An antibody Fv against Sphingopyxis thymidylate synthase

A phenylalanine stands out at this site, on a helix it shares with acidic residues, small alanines and a lysine, beside a loop bearing an asparagine. The target was thymidylate synthase from an unclassified Sphingopyxis, possibly just one domain of it. Every structure and every verdict on binding here came from prediction, not measurement.

Target sequence: MMTETSVVARVDTMVSSEVDGEVVIMSIESGHFFRLNHSASRIWDLLDTPKDLATLCRHLGDRFEMDAADGQADVVEFVSAMQAKGLLTVN

Starting Fv: VH: QVQLVQSGSELKKPGASVKVSCKASEYTFDFRIMNWVKQAPGQGFEWMGWIFAGIDASTYAQGFTGRFVFSLDTSVSTAYLQISSLKAEDTATYYCANRNQGILAYWGQGTTVTVSS VL: DVVMTQTPPSLPVNPGEPASISCRSSQSVLDSDGDNMLHWYLQKPGQSPQLLIYKASNRASGVPDRFSGSGSGTDFTLKISWVEAEDVGVYFCSQSLGLDSTFGGGTKLEIK

Computed backbone of the complex, before any changes:
């Protein structure tokens, strides 16, 4: 489903702030909170603007010194989980 | 290479609770989904759902939405499966598993929970 | 849900003979990249599952050449060109198109 050109973005109805270096997100619609760990917080920060999957993987590969193949699989898994919880969209 | 080490097997009475642990040895814990899989004696596998360390959030398969709770302790890279109000039908081996490139490639050794009166 | 139907449920074989196991899915397991997201596992007695074949036809590291996988879409086959005593166990197919996984019912390979 997800390809290199798929565009990943934050869901519009989420507001976020940072507590102790980790992002906290609140859904405006449900009032539910999510606390992102360090790695997830860095991914969330990169998505301050929408990015295609290839661009996102490159930034994360550089930051986390990931193997290209393993790194892409990790990012796809991460984005898929975030999408399933309503935090990110993929188009 | 990811290694998943689970807690030891348990003998329980109906109505008790059990908490199975699964310790991951690699940094991928933050990015990875931890899956839980049930295998009843002499039967195949039932995927129970997953927990995501990035936001400490879970998804449960149908049939596992009540008495089953996934949790994490990220400080020790450990995932947990808690089963409450144990029934005889919960007798099974429970596995934690990670994906590699979309494939459940890394499995714990399994934890056998036996529920008998 | 994608239902995986595996046949036969039991497969007694003499050492040195070939073996063949079938797996069918209720819908295509072909992903958008053209990969068949169908995998084969062996669970030896008392052990956790180990990956044998991934994406229909690729052998996992350390898996002997006598194991091969074939098929596409909904119909898949695992073949053992000659069975050895160490091959005893239960073979499972599995699909992984999404975040869920579903498994076949298993095939118990036994030495006659």
């Amino acid at each position: 489903m997800m390809t290199e050109t798929s565009v990943v973005a934050r869901v519009d109805t989420m507001v976020s702030s940072e507590v102790d270096g980790e992002v906290v997100i609140m859904s405006i619609e449900s009032g539910h909170f999510f606390r992102l760990n360090h790695s997830a917080s860095r991914i969330w920060d990169l998505l301050d603007t929408p990015k295609d999957l290839a661009t996102l993987c490159r930034h994360l590969g550089d930051r986390f010194e990931m193997d290209a193949a393993d790194g892409q699989a990790d990012v796809v898994e991460f984005v898929s989980a975030m999408q399933a919880k309503g935090l990110l969209t993929v188009n | 290479q990811v290694q998943l080490v689970q807690s030891g097997s348990e003998l329980k009475k109906p109505g008790a609770s059990v908490k199975v642990s699964c310790k991951a040895s690699e940094y991928t814990f933050d990015f990875r989904i931890m899956n839980w899989v049930k295998q009843a004696p002499g039967q195949g596998f039932e995927w129970m759902g997953w927990i995501f360390a990035g936001i400490d959030a879970s998804t449960y398969a149908q049939g596992f939405t009540g008495r089953f709770v996934f949790s994490l302790d990220t400080s020790v890279s450990t995932a947990y499966l808690q089963i409450s109000s144990l029934k005889a039908e919960d007798t099974a081996t429970y596995y934690c598993a990670n994906r590699n490139q979309g494939i459940l490639a890394y499995w714990g050794q399994g934890t056998t929970v036996t529920v008998s009166s | 849900d994608v239902v995986m139907t595996q046949t036969p449920p039991s497969l007694p074989v003499n050492p040195g003979e070939p073996a063949s196991i079938s797996c069918r899915s209720s819908q295509s397991v072909l992903d958008s990249d053209g990969d068949n997201m169908l995998h084969w596992y062996l669970q030896k007695p008392g052990q956790s599952p180990q990956l044998l074949i991934y994406k229909a036809s690729n052998r996992a590291s350390g898996v002997p050449d006598r194991f091969s996988g074939s098929g596409s879409g909904t119909d898949f086959t695992l073949k053992i060109s000659w069975v050895e005593a160490e091959d005893v166990g239960v073979y499972f197919c599995s699909q992984s198109l999404g975040l869920d996984s579903t498994f076949g019912g298993g095939t118990k390979l036994e030495i006659k």

Binder residues carry H: or L: for the heavy or light chain, numbered sequentially along each, and target residues have no prefix. Each candidate was made from the incumbent, the best design so far, and compared with it.

The first candidate combined G to A at position H:54 with Q to R at position H:101. The glycine had a backbone hydrogen bond with N37, and the glutamine lay against A73. Predicted binding was stronger, and both substitutions were kept. The alanine preserved the bond and reached F78, while the arginine touched A69 and formed a salt bridge with D70. Extra nonpolar contact, charge pairing or both may have helped.

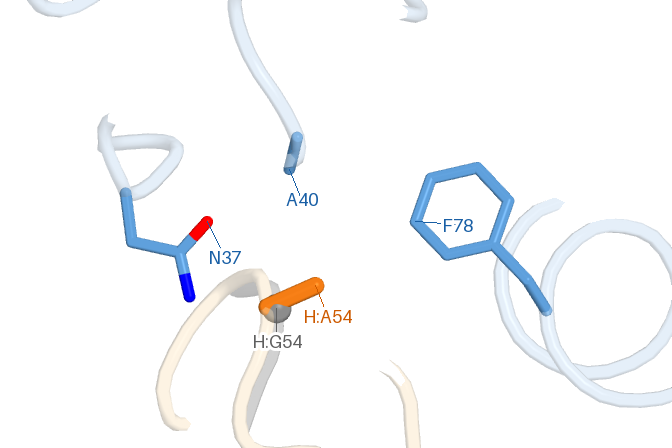
G to A at position H:54 near N37, A40 and F78, with the old side chain gray, the new one orange and target residues blue. Throughout, dashed lines are the polar contacts of just the one model drawn; the discussion ignores those that don't recur across predictions.

Next came A to K at position H:53 and A to Y at position H:54. The first alanine grazed N37, and the second touched N37 and F78. This candidate underperformed badly in silico and could not be docked reliably. Two long side chains may have crowded a turn lying close to the target.

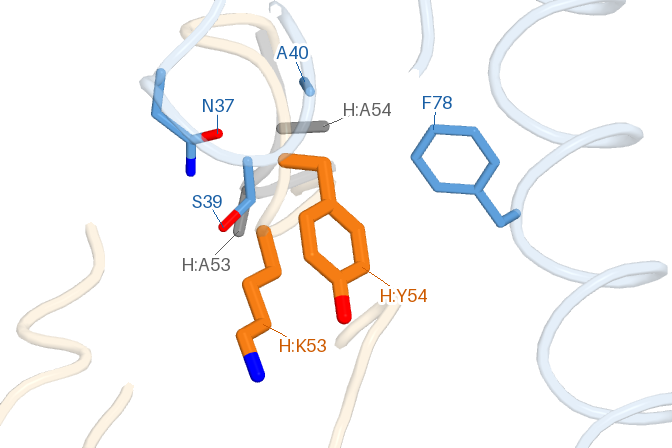
A to K at position H:53 and A to Y at position H:54, with N37, S39, A40 and F78.

D to S at position H:30, where the aspartate hydrogen-bonded to N37 and S39, was paired with A to G at position H:54, beside N37 and F78. Predicted affinity was lower. Both new residues still bonded to N37, but their links to S39 and F78 were gone, and either loss could account for the decline.

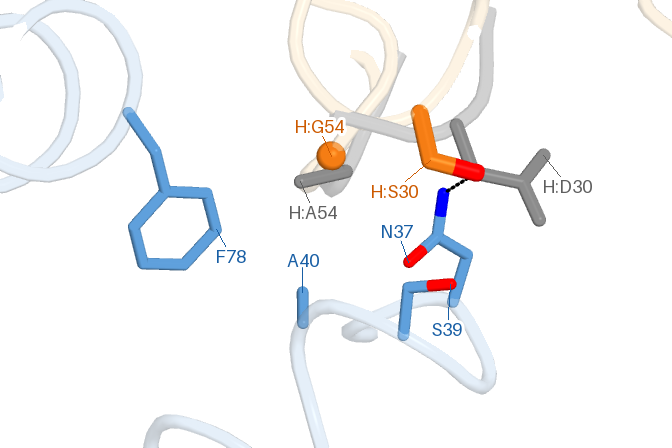
D to S at position H:30 and A to G at position H:54, with N37, S39, A40 and F78.

I to R at position H:33 replaced a residue that rested on E77 and hydrogen-bonded to it through the backbone. The predicted effect was strongly negative, and no dependable complex emerged. Although arginine complements glutamate in charge, this spot probably needed a more compact, nonpolar side chain.

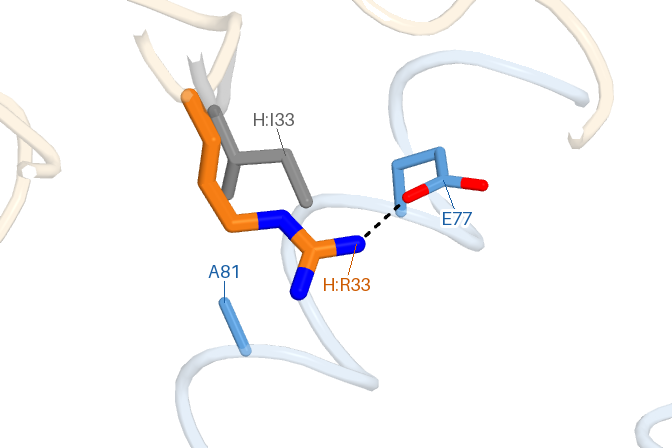
I to R at position H:33, with E77 and A81.

Another candidate carried F to W at position H:52 and D to W at position L:31. The phenylalanine covered F78, A81 and M82, and the aspartate touched M1. Predicted binding was much weaker, with the Fv's placement uncertain. The larger ring at H:52 may have overfilled a snug contact, though the light-chain tryptophan could also have been responsible.

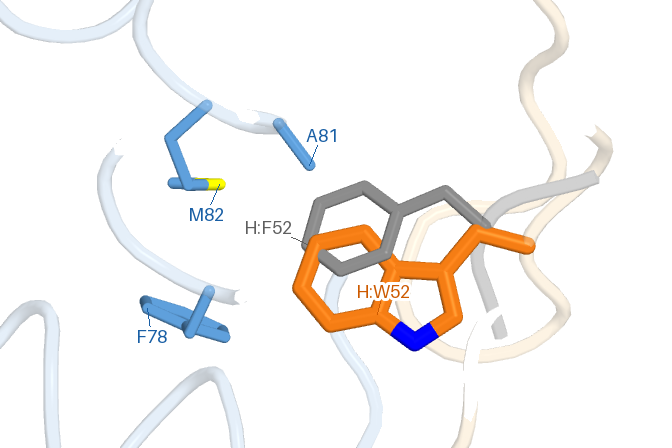
F to W at position H:52, with F78, A81 and M82.

R to K at position H:32 came with W to F at position H:50. The arginine formed a salt bridge with D74, and the tryptophan spanned A81, A84 and K85. The pair underperformed by a wide margin in silico, leaving no trustworthy binding mode. Both substitutions preserved chemical class, so reach and shape plausibly mattered at one position or both.

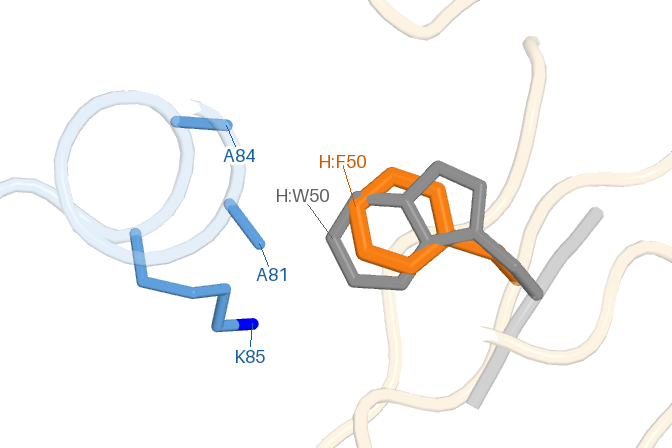
W to F at position H:50, with A81, A84 and K85.

G to Q at position H:102 added a side chain where there had been no consistent target contact. The candidate outperformed the incumbent in silico and replaced it. The glutamine only brushed M1 and V76, but H:R99 gained a salt bridge with E77, while H:I33 lost its packing there and H:R101 left A69. The benefit may have been indirect, through a shift in the third heavy-chain binding loop.

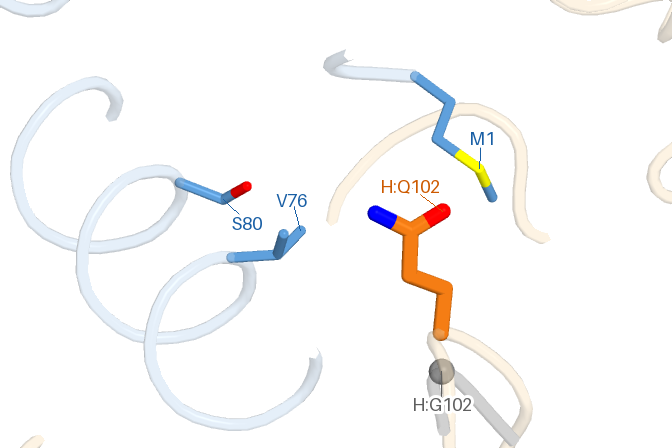
G to Q at position H:102, with M1, V76 and S80.

F to D at position H:31 was tried with S to G at position L:32. The phenylalanine lay against S39, I43, F64, M66, D74 and F78, and the serine hydrogen-bonded to the M1 backbone. Predicted affinity was higher, so both were carried forward. The aspartate hydrogen-bonded to N37 and S39 and still touched F78, while the glycine skimmed the target's first three residues. H:D30 gave up S39, and H:I55 and H:A57 gained packing on A81 and K85, respectively. Polar pairing and a small repositioning may have outweighed the lost aromatic contacts, though neither substitution was tested alone.

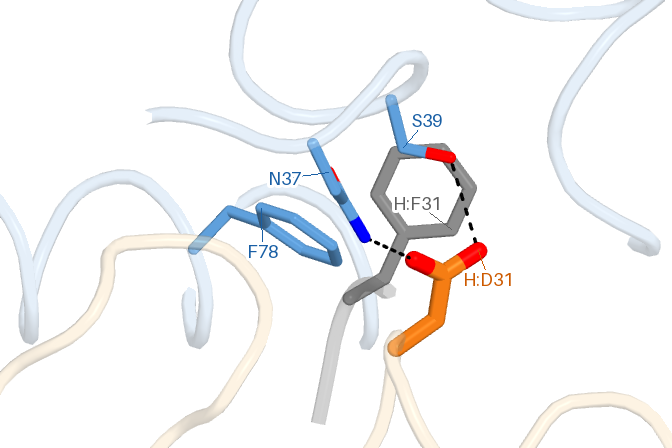
F to D at position H:31, with N37, S39 and F78, the old binder laid onto the new pose.

A to L at position H:57 enlarged a residue that sat against F34 and K85. Predicted binding was far weaker, and the complex could not be modelled with confidence. The likeliest reading was that a methyl group fitted there and a branched chain did not.

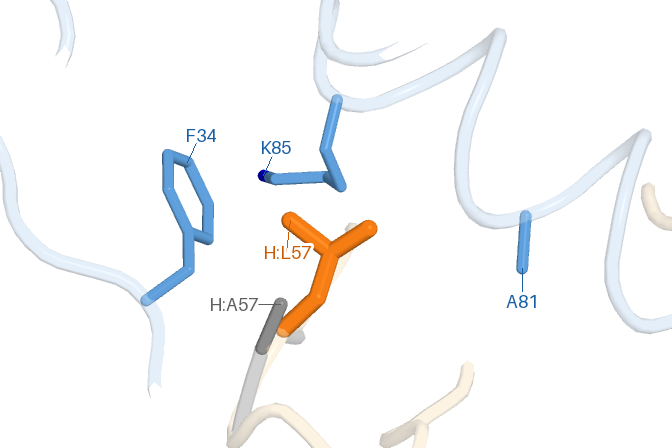
A to L at position H:57, with F34, A81 and K85, the variant laid onto the incumbent's pose.

D to S at position H:31 accompanied R to K at position H:99. The aspartate bonded to N37 and S39 and touched F78, and the arginine paired with E77. The predicted effect was negative. The serine merely grazed F78 and the lysine hardly reached E77. Losing the hydrogen bonds, the salt bridge or both probably explained it.

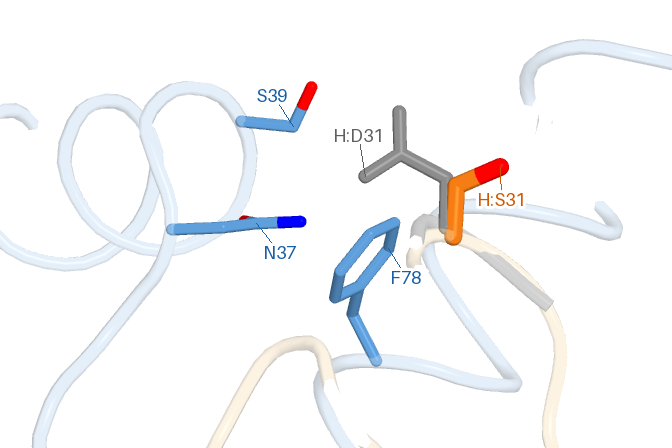
D to S at position H:31, with N37, S39 and F78.

The next substitutions were S to Q at position H:58, whose backbone bonded to K85, and D to N at position L:33, which lightly touched T3. Predicted binding was stronger, making this the incumbent. The glutamine kept the backbone bond, and the asparagine just reached Q72. These contacts did not explain the gain, although removing a negative charge near an acidic helix might have contributed.

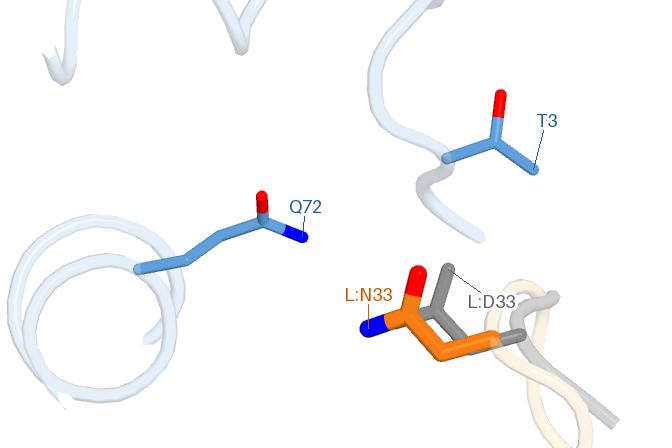
D to N at position L:33, with T3 and Q72.

W to Y at position H:50 and R to H at position H:99 altered the tryptophan on A81 and K85 and the arginine paired with E77. Predicted affinity was much lower. The tyrosine retained A81 but lost K85, and the histidine touched E77 without a salt bridge. New contacts to E77 from H:Q102 and L:L99 apparently could not compensate.

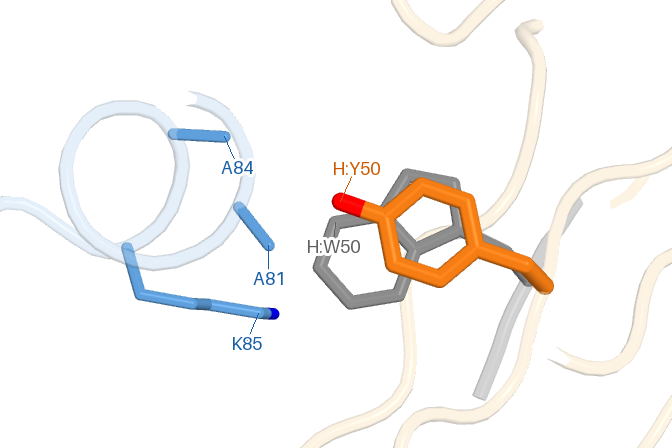
W to Y at position H:50, with A81, A84 and K85.

Y to E at position H:27 changed a residue with no lasting hold on the target. Predicted binding was about the same, and the incumbent stayed. The glutamate found no steady partner either, consistent with a position outside the interface.

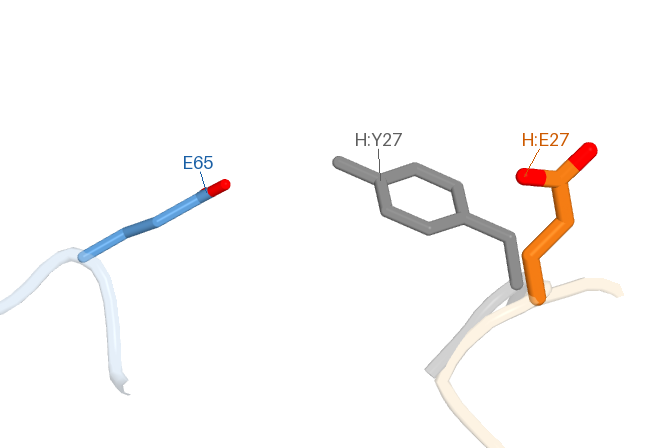
Y to E at position H:27, with E65.

D to Y at position L:31 replaced an aspartate in faint contact with M1. The predicted effect was essentially neutral, and the substitution was not kept. The tyrosine nevertheless lay against M1, M2 and V76 and hydrogen-bonded to the M2 backbone. Contacts with a probably flexible chain end may have been worth little.

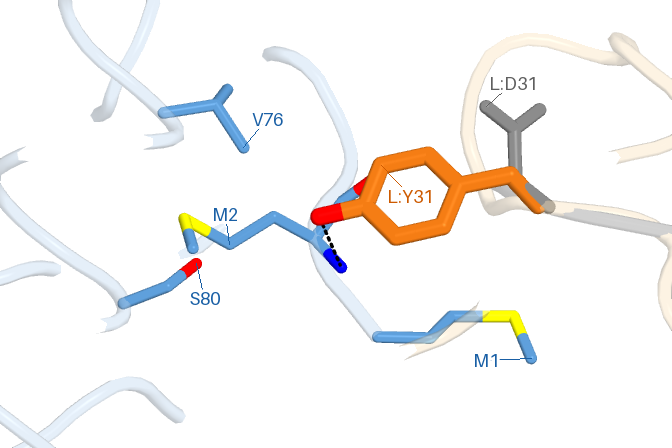
D to Y at position L:31, with M1, M2, V76 and S80.

W to K at position H:50, over A81 and K85, was combined with A to Y at position H:54, next to N37 and F78. The candidate underperformed severely in silico and gave no credible arrangement. Lysine removed a broad ring and put positive charge near K85, while tyrosine may have crowded the turn. Either could have been enough.

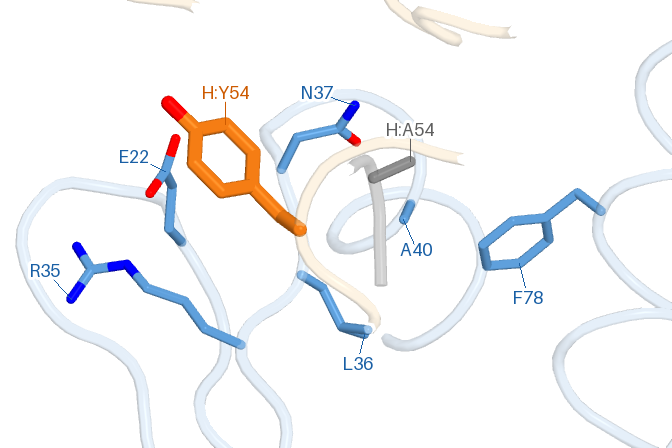
A to Y at position H:54, with nearby residues including L36, N37, A40 and F78.

The best design overall carried H:D31, H:A54, H:Q58, H:R101, H:Q102, L:G32 and L:N33. Its predicted binding was far stronger than the starting design's, and its interface was modelled with confidence.

Final Fv: VH: QVQLVQSGSELKKPGASVKVSCKASEYTFDDRIMNWVKQAPGQGFEWMGWIFAAIDAQTYAQGFTGRFVFSLDTSVSTAYLQISSLKAEDTATYYCANRNRQILAYWGQGTTVTVSS VL: DVVMTQTPPSLPVNPGEPASISCRSSQSVLDGNGDNMLHWYLQKPGQSPQLLIYKASNRASGVPDRFSGSGSGTDFTLKISWVEAEDVGVYFCSQSLGLDSTFGGGTKLEIK

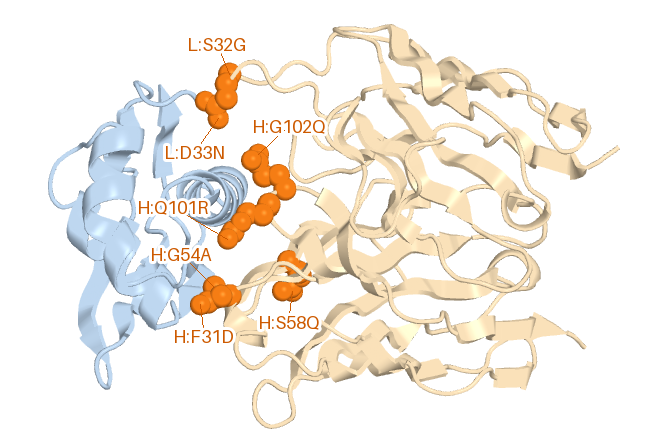
The final complex, with the target pale blue, the binder pale orange and side chains that differ from the start as orange spheres.

The predictions favored a close nonpolar fit over F78, A81, M82 and K85, supplied by H:W50, H:F52 and H:I55, with compact isoleucine at H:33 and small alanines at H:54 and H:57. They favored aspartate at H:31 for hydrogen bonds to N37 and S39, alongside backbone bonds from H:54 to N37 and H:58 to K85. For the acidic stretch they favored arginines, with H:R99 pairing with E77, beside H:Q102, and H:R101 ending up against D70 and paired with D74.

The clearest things to avoid, each tested alone, were arginine at H:33 and leucine at H:57. Replacing H:W50 or H:R99, or placing tyrosine at H:54, always accompanied weaker predicted binding, though only in paired substitutions. Extra contact with the target's N-terminus offered no evident predicted gain.